Student: How can a binder grip a site where oily, aromatic side chains lie among lysines and arginines?

Tutor: It has to cover nonpolar surface without stranding charges. Our target is a murein L,D-transpeptidase catalytic domain family protein from an unclassified Bdellovibrio, and the binder is a helical minibinder. All structures and binding effects here are computed and would need confirming by experiment.

Student: The target reads: MSKKVISFLLLWSCGAPAAAFAGFFSKKDDRWNAYVARVEQVASSERAIPKAAIERTVQFLNSNRSRLESRINNKSVVIINDFTEESTRDRMFVIYVYLGKVERYKVAHGIGSGEGPHVYKCSNTEGSKATPPGFMLVQNENRNSSFGSALYMDSLESRNSNSRERAVVFHPNKSAAERARILREYGFIDLSEGCTQLTKEDYYKLKPRVQGGSLLYNFCPEDAD

The starting binder reads: MTSEEKIDLFFKFFYEYEKELRKVVKKNPNISKEEFGKEALKIFMRLVKKHKVPKEMLKQVFGNGDWIEDFLEREKEKLRKKLKKTGKGKKK

This is the structural model for those sequences.
């Protein structure tokens, strides 16, 4: 038995959680089902994520496997933006699928979706300046962005099909200090024109983690029932 | 190790690991799943040593072996699309 095989068996004997190993030891030829199950499991460990958002994510993944399997190229992270929650709260959930952890961040919404802390509706309409609803991909960096850096975003549904045309991107805006001043002065955070807009600090922390084809879901009021 | 330090280490490791796996596929576009798995294990063990990955993290970093097969399928599809764009690929 080689030293590599012995080292691997020693890793096994360290008492690693069975759930964290499920995808590795699956005897099934269905890697997609393992991914979907893991996303659900990790997202459910965060009580603040609406159950409806998790259910819709699982349904979307299962109903669209044939076209999504080759398009979601970064399965290590899933982002859920809970736009049923006000902007003053940490309503952006970053689900680290392999690590089994969830982080929370503030995220702006489009001024066309609501001029204060609340999102009233999302929209695909060009010129609306509203947050587009539904599932999208977070893609590769545009280093020529007017923001200095942004991640391209691609549509996965007809209800956000205009996202490229609208230049909806994942991008930085205010520093954390500037956002804090806005929050103190106005009682809500900065507004976007429909983009996923973060502080500079949060953007540059998340960029290396989420780029390259990760799933993002804008969970809008119309999805919550 | 803090939660933030674990996340940073995971993505640093993952970025380097994917970069090395991409080189393997580019060098041998027809590599079998079995041979790719062997190369992936070699690279994994080297990077674990290089980054001094803590024992408690080793399962998290390696524990999705199915990810490796998905990666190989994606890289082969990228090469197929390149052949289509250059007109060298056959259409059926």
């Amino acid at each position: 038995m080689s030293k590599k095989v012995i080292s691997f068996l020693l890793l096994w004997s360290c008492g690693a959680p069975a759930a964290a190993f499920a995808g590795f030891f699956s005897k099934k030829d269905d890697r997609w089902n393992a991914y979907v199950a893991r996303v659900e499991q990790v997202a459910s460990s965060e009580r603040a994520i609406p159950k409806a958002a998790i259910e819709r994510t699982v349904q979307f993944l299962n109903s669209n496997r044939s076209r999504l399997e080759s398009r979601i190229n970064n399965k290590s992270v899933v982002i859920i933006n809970d736009f049923t929650e006000e902007s003053t709260r940490d309503r952006m959930f970053v689900i680290y699928v392999y690590l089994g952890k969830v982080e929370r961040y503030k995220v702006a919404h489009g001024i066309g979706s609501g001029e204060g802390p609340h999102v009233y509706k999302c929209s695909n309409t060009e010129g609306s300046k509203a947050t587009p609803p539904g599932f999208m991909l977070v893609q590769n960096e545009n280093r020529n962005s007017s923001f200095g850096s942004a991640l391209y975003m691609d549509s996965l549904e007809s209800r956000n099909s205009n996202s490229r045309e609208r230049a909806v991107v994942f991008h930085p805006n205010k520093s954390a200090a500037e956002r804090a001043r806005i929050l103190r002065e106005y009682g809500f955070i900065d507004l976007s024109e429909g983009c996923t807009q973060l502080t500079k600090e949060d953007y540059y922390k998340l960029k290396p983690r989420v780029q390259g084809g990760s799933l993002l879901y804008n969970f809008c009021p119309e999805d919550a029932d | 190790m803090t939660s933030e330090e674990k996340i940073d280490l995971f993505f640093k490791f993952f970025y380097e690991y994917e970069k090395e796996l991409r080189k393997v596929v580019k060098k041998n576009p027809n590599i079998s799943k079995e041979e790719f798995g062997k190369e992936a294990l070699k690279i994994f063990m080297r990077l674990v040593k290089k980054h001094k990955v803590p024992k408690e993290m080793l399962k998290q970093v390696f524990g999705n072996g199915d990810w490796i097969e998905d990666f190989l399928e994606r890289e082969k599809e990228k090469l197929r699309k390149k052949l289509k764009k250059t007109g060298k690929g056959k259409k059926k």

What happens with F11D in the binder's first helix?

Tutor: Predicted binding is weaker, so the start remains the parent sequence, the one each swap is made in and judged against. F11 rests on target Y96 and R209, whereas the aspartate candidate has no reliable placement. A carboxylate may be costly to bury there.

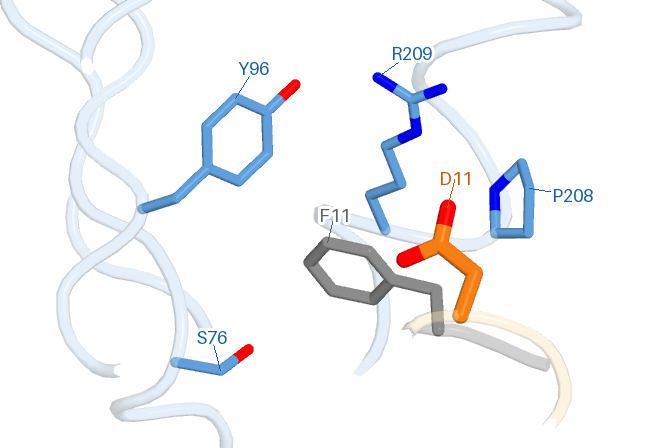
F11D overlaid on the parent's pose near target Y96 and R209, with the old side chain gray, the new orange and the target blue. In every panel, a dashed line is a polar contact in that particular model; a bond that most other predictions lack is treated as absent in the text.

Student: And K59L, in the third helix?

Tutor: It is predicted to be neutral, and is not kept. The lysine has no lasting partner; leucine reaches target V5 as the binder shifts, without evident benefit.

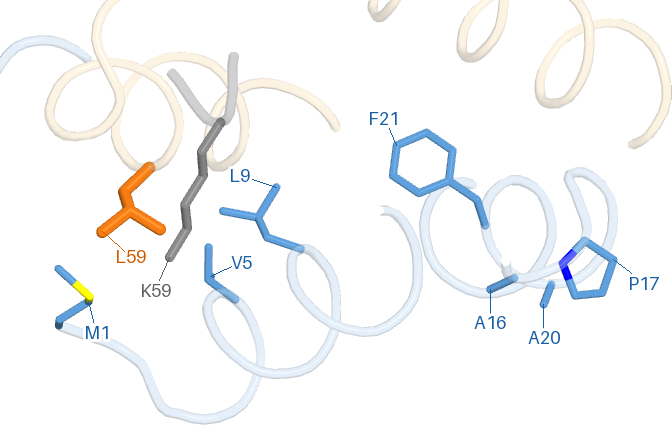
K59L near target M1, V5 and L9.

Student: What about R22K/N64Y?

Tutor: Predicted affinity rises, making this the parent sequence. Neither residue at 22 holds the target. N64 touches target Y98, while tyrosine covers both Y98 and S76. The broader ring plausibly helps, although the swaps come together and the pose moves.

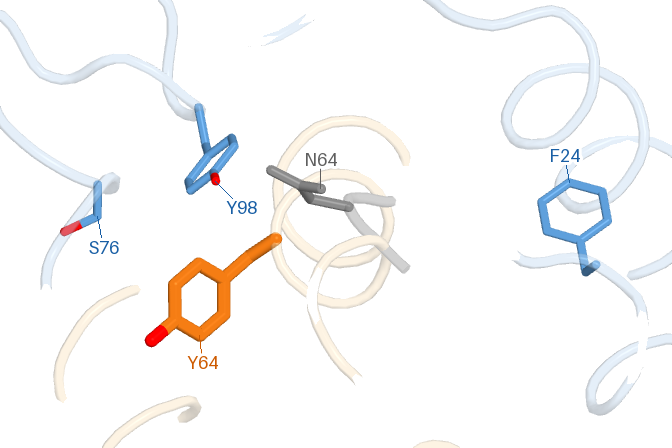
N64Y with target S76 and Y98.

Student: F62N, also in the third helix?

Tutor: Predicted binding is reduced. F62 nestles among target V5, F8, F21 and F24. In a shifted pose, asparagine meets target R38 and makes a backbone hydrogen bond with Y98, apparently poor compensation for that oily cluster.

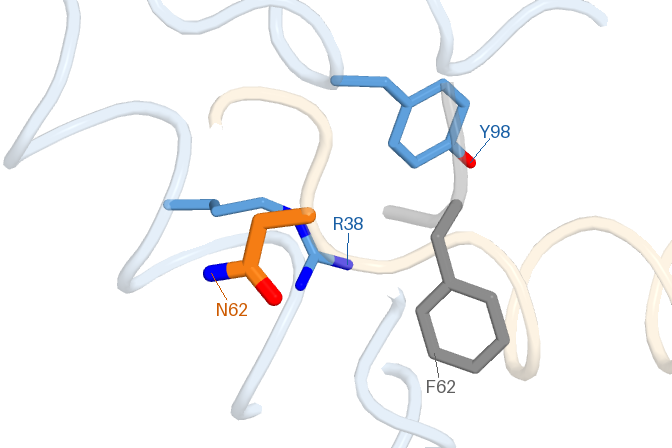
F62N near target R38 and Y98, with the old binder overlaid on the new pose.

Student: How does E4I/I68L fare?

Tutor: Predicted affinity falls sharply. E4, though near target E103, forms salt bridges with K205 and R209, and I68 touches target F25. The candidate's position is uncertain. Isoleucine cannot pair with those charges, but either swap could be responsible.

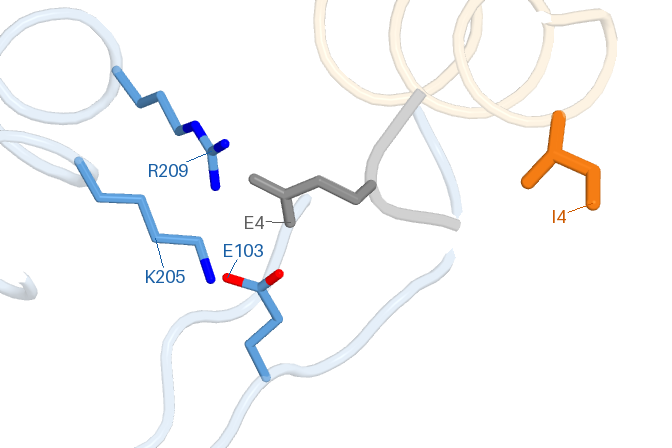
E4I overlaid on the parent's pose by target E103, K205 and R209.

Student: And F44Y/D70N?

Tutor: The pair is predicted to be deleterious, with no dependable pose. F44, in the second helix, only grazes target F8, while D70 pairs with target R31. Losing that charge or adding the hydroxyl might hurt.

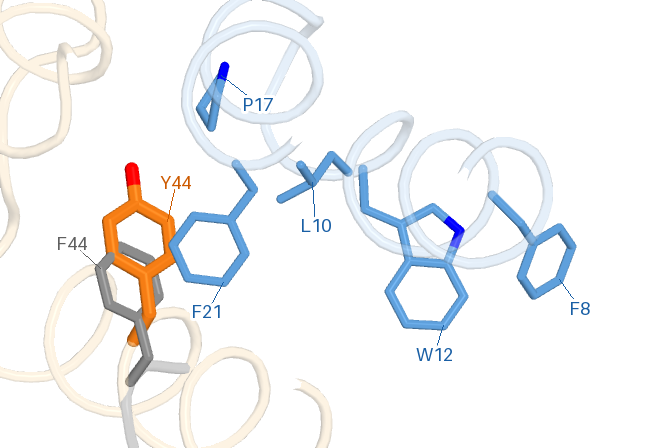
F44Y near target F8, W12 and F21.

Student: Q60E?

Tutor: Predicted binding is much weaker, and the docking is unresolved. Q60 lies against target Y98 and L99. Glutamate is nearly the same shape, so charge beside these nonpolar groups is the likely problem.

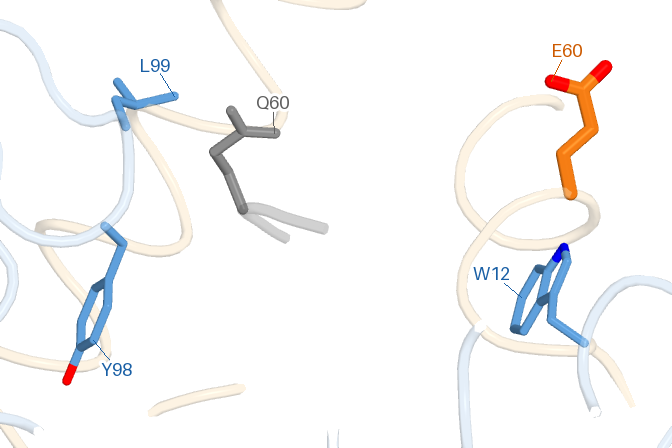
Q60E overlaid on the parent's pose beside target Y98 and L99.

Student: Back in the first helix, I7Y?

Tutor: Predicted affinity drops steeply. I7 fits among target Y96, L99, E103 and R209. Tyrosine yields no trustworthy arrangement, perhaps because its ring overfills that space.

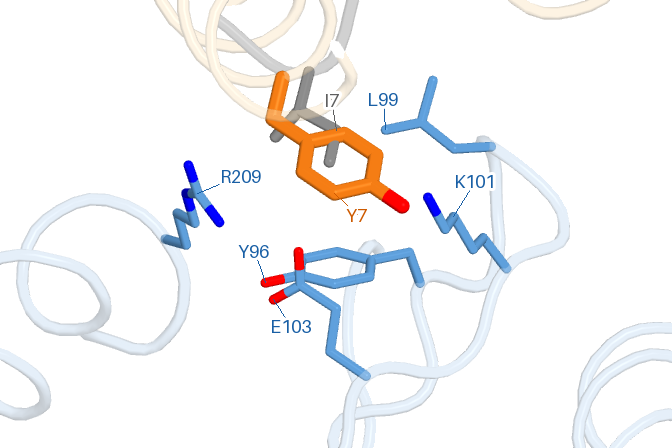
I7Y amid target Y96, L99, E103 and R209.

Student: What does K6D/M45Y do?

Tutor: Predicted binding is reduced. K6 lies against target K101 despite their matching charges, and M45 touches target W12. Aspartate should suit a lysine neighbour, but without a credible pose, the contacts don't explain the result.

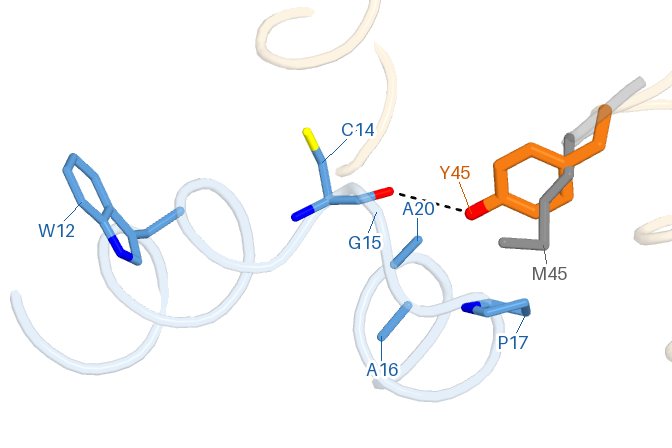
M45Y near target W12 and P17.

Student: D66L, in the third helix?

Tutor: Predicted binding is much stronger, and this becomes the parent sequence. Aspartate only brushes target F25 and R31; leucine settles against both. Binder W67 also gains target W32. Even beside arginine, a nonpolar group can work, probably by covering its hydrocarbon stem along with the neighbouring ring.

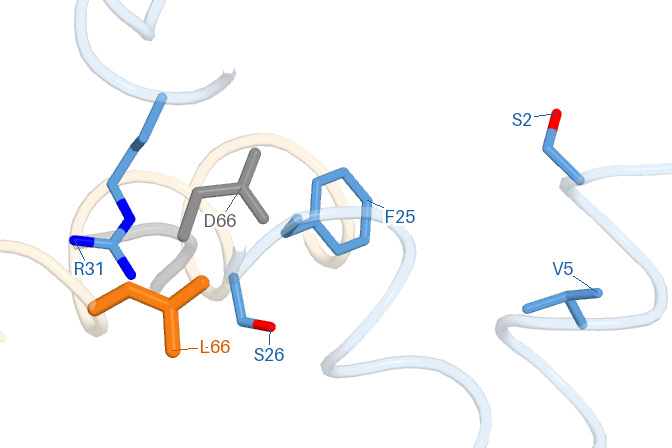
D66L with target F25 and R31.

Student: And F11S/D70E?

Tutor: Predicted binding is essentially unchanged, so the parent stays. Serine gives up F11's contacts with target S76 and Y96 and merely skims P208 and R209. E70 keeps the salt bridge to target R31 but approaches the target's E69. The ring at 11 seems dispensable here, so F11D may suffer from its charge, though that candidate has a different parent.

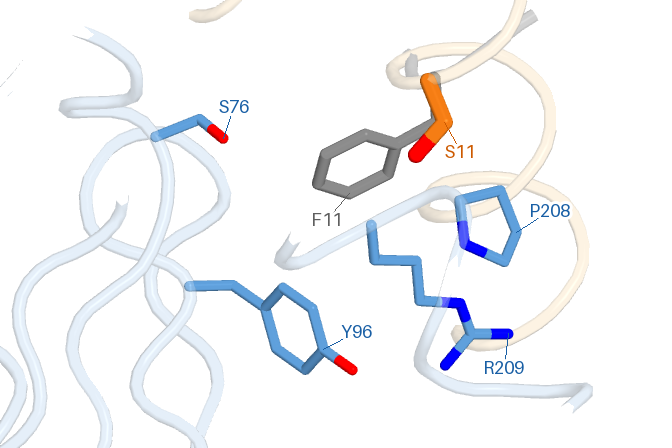
F11S near target S76, Y96, P208 and R209.

Student: Y64G?

Tutor: Predicted affinity falls. The tyrosine spans target K75, S76 and Y98, whereas glycine offers just a backbone hydrogen bond to Y98. The binder shifts and L66 leaves target F25 and R31, suggesting that a side chain at 64 steadies its neighbours.

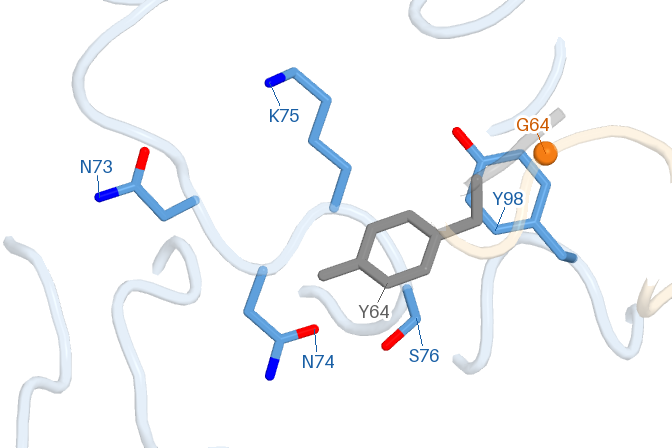
Y64G beside target K75, S76 and Y98.

Student: What about F10L in the first helix?

Tutor: It is predicted to be strongly deleterious. F10 sits against target S76, Y98 and L99, and with leucine no convincing complex emerges. Being hydrophobic seems insufficient without the flat ring.

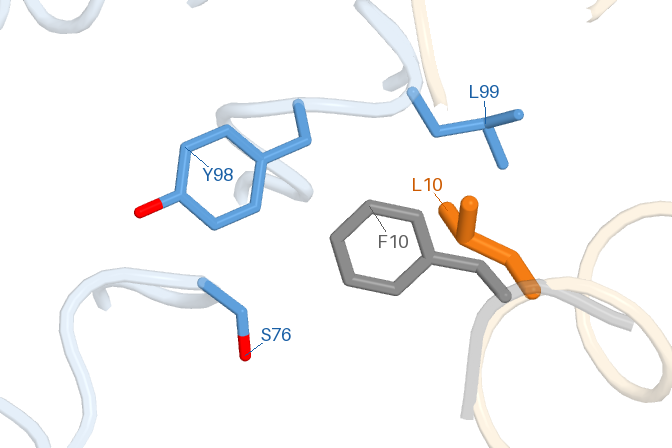
F10L with target S76, Y98 and L99.

Student: F62Y/Y64N?

Tutor: Together they are predicted to be neutral, and neither is kept. Position 62 moves from target F25 to W12 and F21. N64 loses target K75 but keeps Y98 and hydrogen-bonds to S76. In this shifted pose the new contacts may offset the lost ones, so tyrosine at 64 is not the only option.

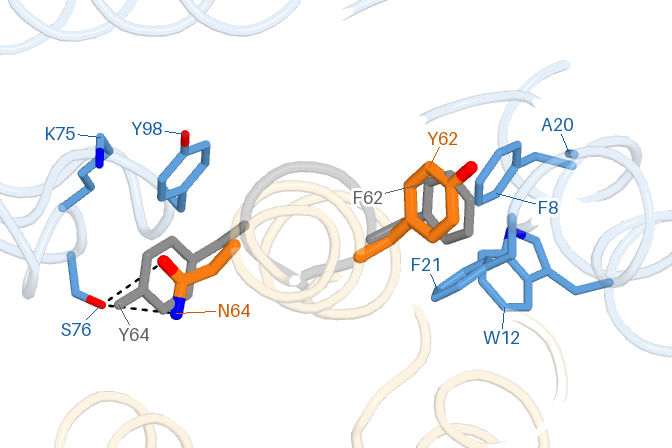
F62Y/Y64N with target W12, F21, S76 and Y98.

Student: How about I7F/F10W?

Tutor: Predicted binding is greatly reduced, with no settled pose. In the parent, I7 meets target Y96, L99, K101 and R209, and F10 shares L99. Enlarging both may crowd this patch, though their effects can't be separated.

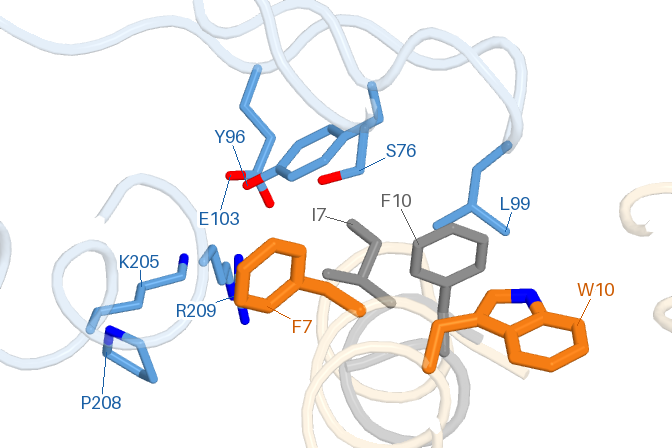
I7F/F10W overlaid on the parent's pose near target S76, Y96, L99 and R209.

Student: G63A, in the third helix?

Tutor: Predicted binding is improved, giving a new parent sequence. Glycine hardly reaches target Y98, while alanine's methyl rests on it, although binder E4 loses its bridge to target K205. The methyl probably fills a gap, and may also stabilize the helix.

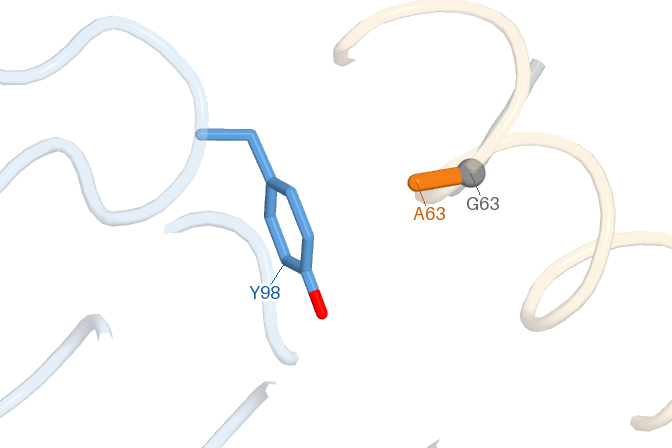
G63A beside target Y98.

Student: And F10M?

Tutor: Predicted affinity falls a long way, and it is not kept. F10's contacts with target S76, Y98 and L99 give way to an uncertain placement. Flexible methionine, like leucine, seems a poor substitute for the ring.

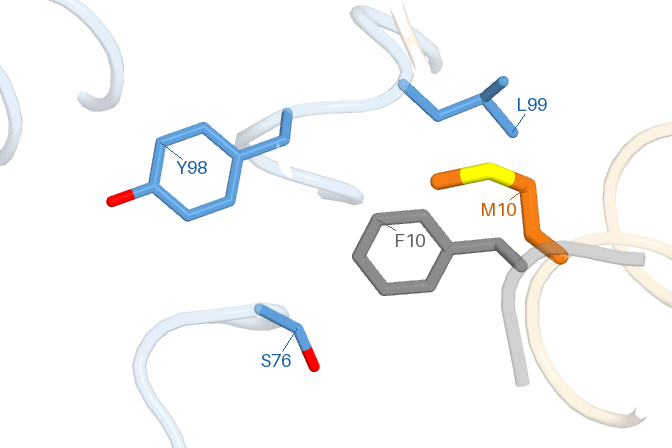
F10M near target S76, Y98 and L99.

Student: Which design comes out best overall?

Tutor: The one carrying R22K/G63A/N64Y/D66L. Its predicted binding is far stronger than the start's, and its interface is modelled with confidence: MTSEEKIDLFFKFFYEYEKELKKVVKKNPNISKEEFGKEALKIFMRLVKKHKVPKEMLKQVFAYGLWIEDFLEREKEKLRKKLKKTGKGKKK

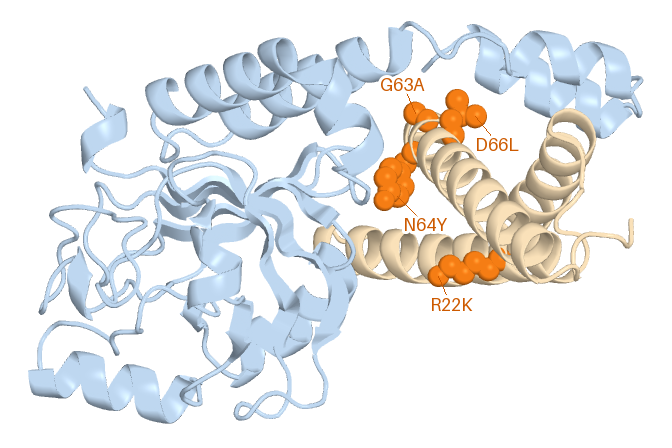
The final complex, with the target pale blue, the binder pale orange and changed side chains as orange spheres.

Student: So what does this target want from a binder?

Tutor: The predictions favor close coverage of the target's Y96, Y98 and L99. In the binder's first helix, that means compact, branched isoleucine at 7 and phenylalanine at 10. In the third, they favor uncharged glutamine at 60, alanine at 63 and a side chain at 64, such as tyrosine, that reaches target S76 and Y98. W67 also hydrogen-bonds to target Y98, though it is never varied.

Beside target F25, they favor an aromatic residue at binder position 62 and leucine at 66, which also covers target R31. Acids at binder positions 4 and 8 pair with target R209, but their separate worth is untested.

The predictions argue against acids at 11 or 60, bulky rings at 7, leucine or methionine at 10, asparagine at 62 and glycine at 64. Near this site's positive charges, a well-fitted nonpolar side chain can serve better than an acid.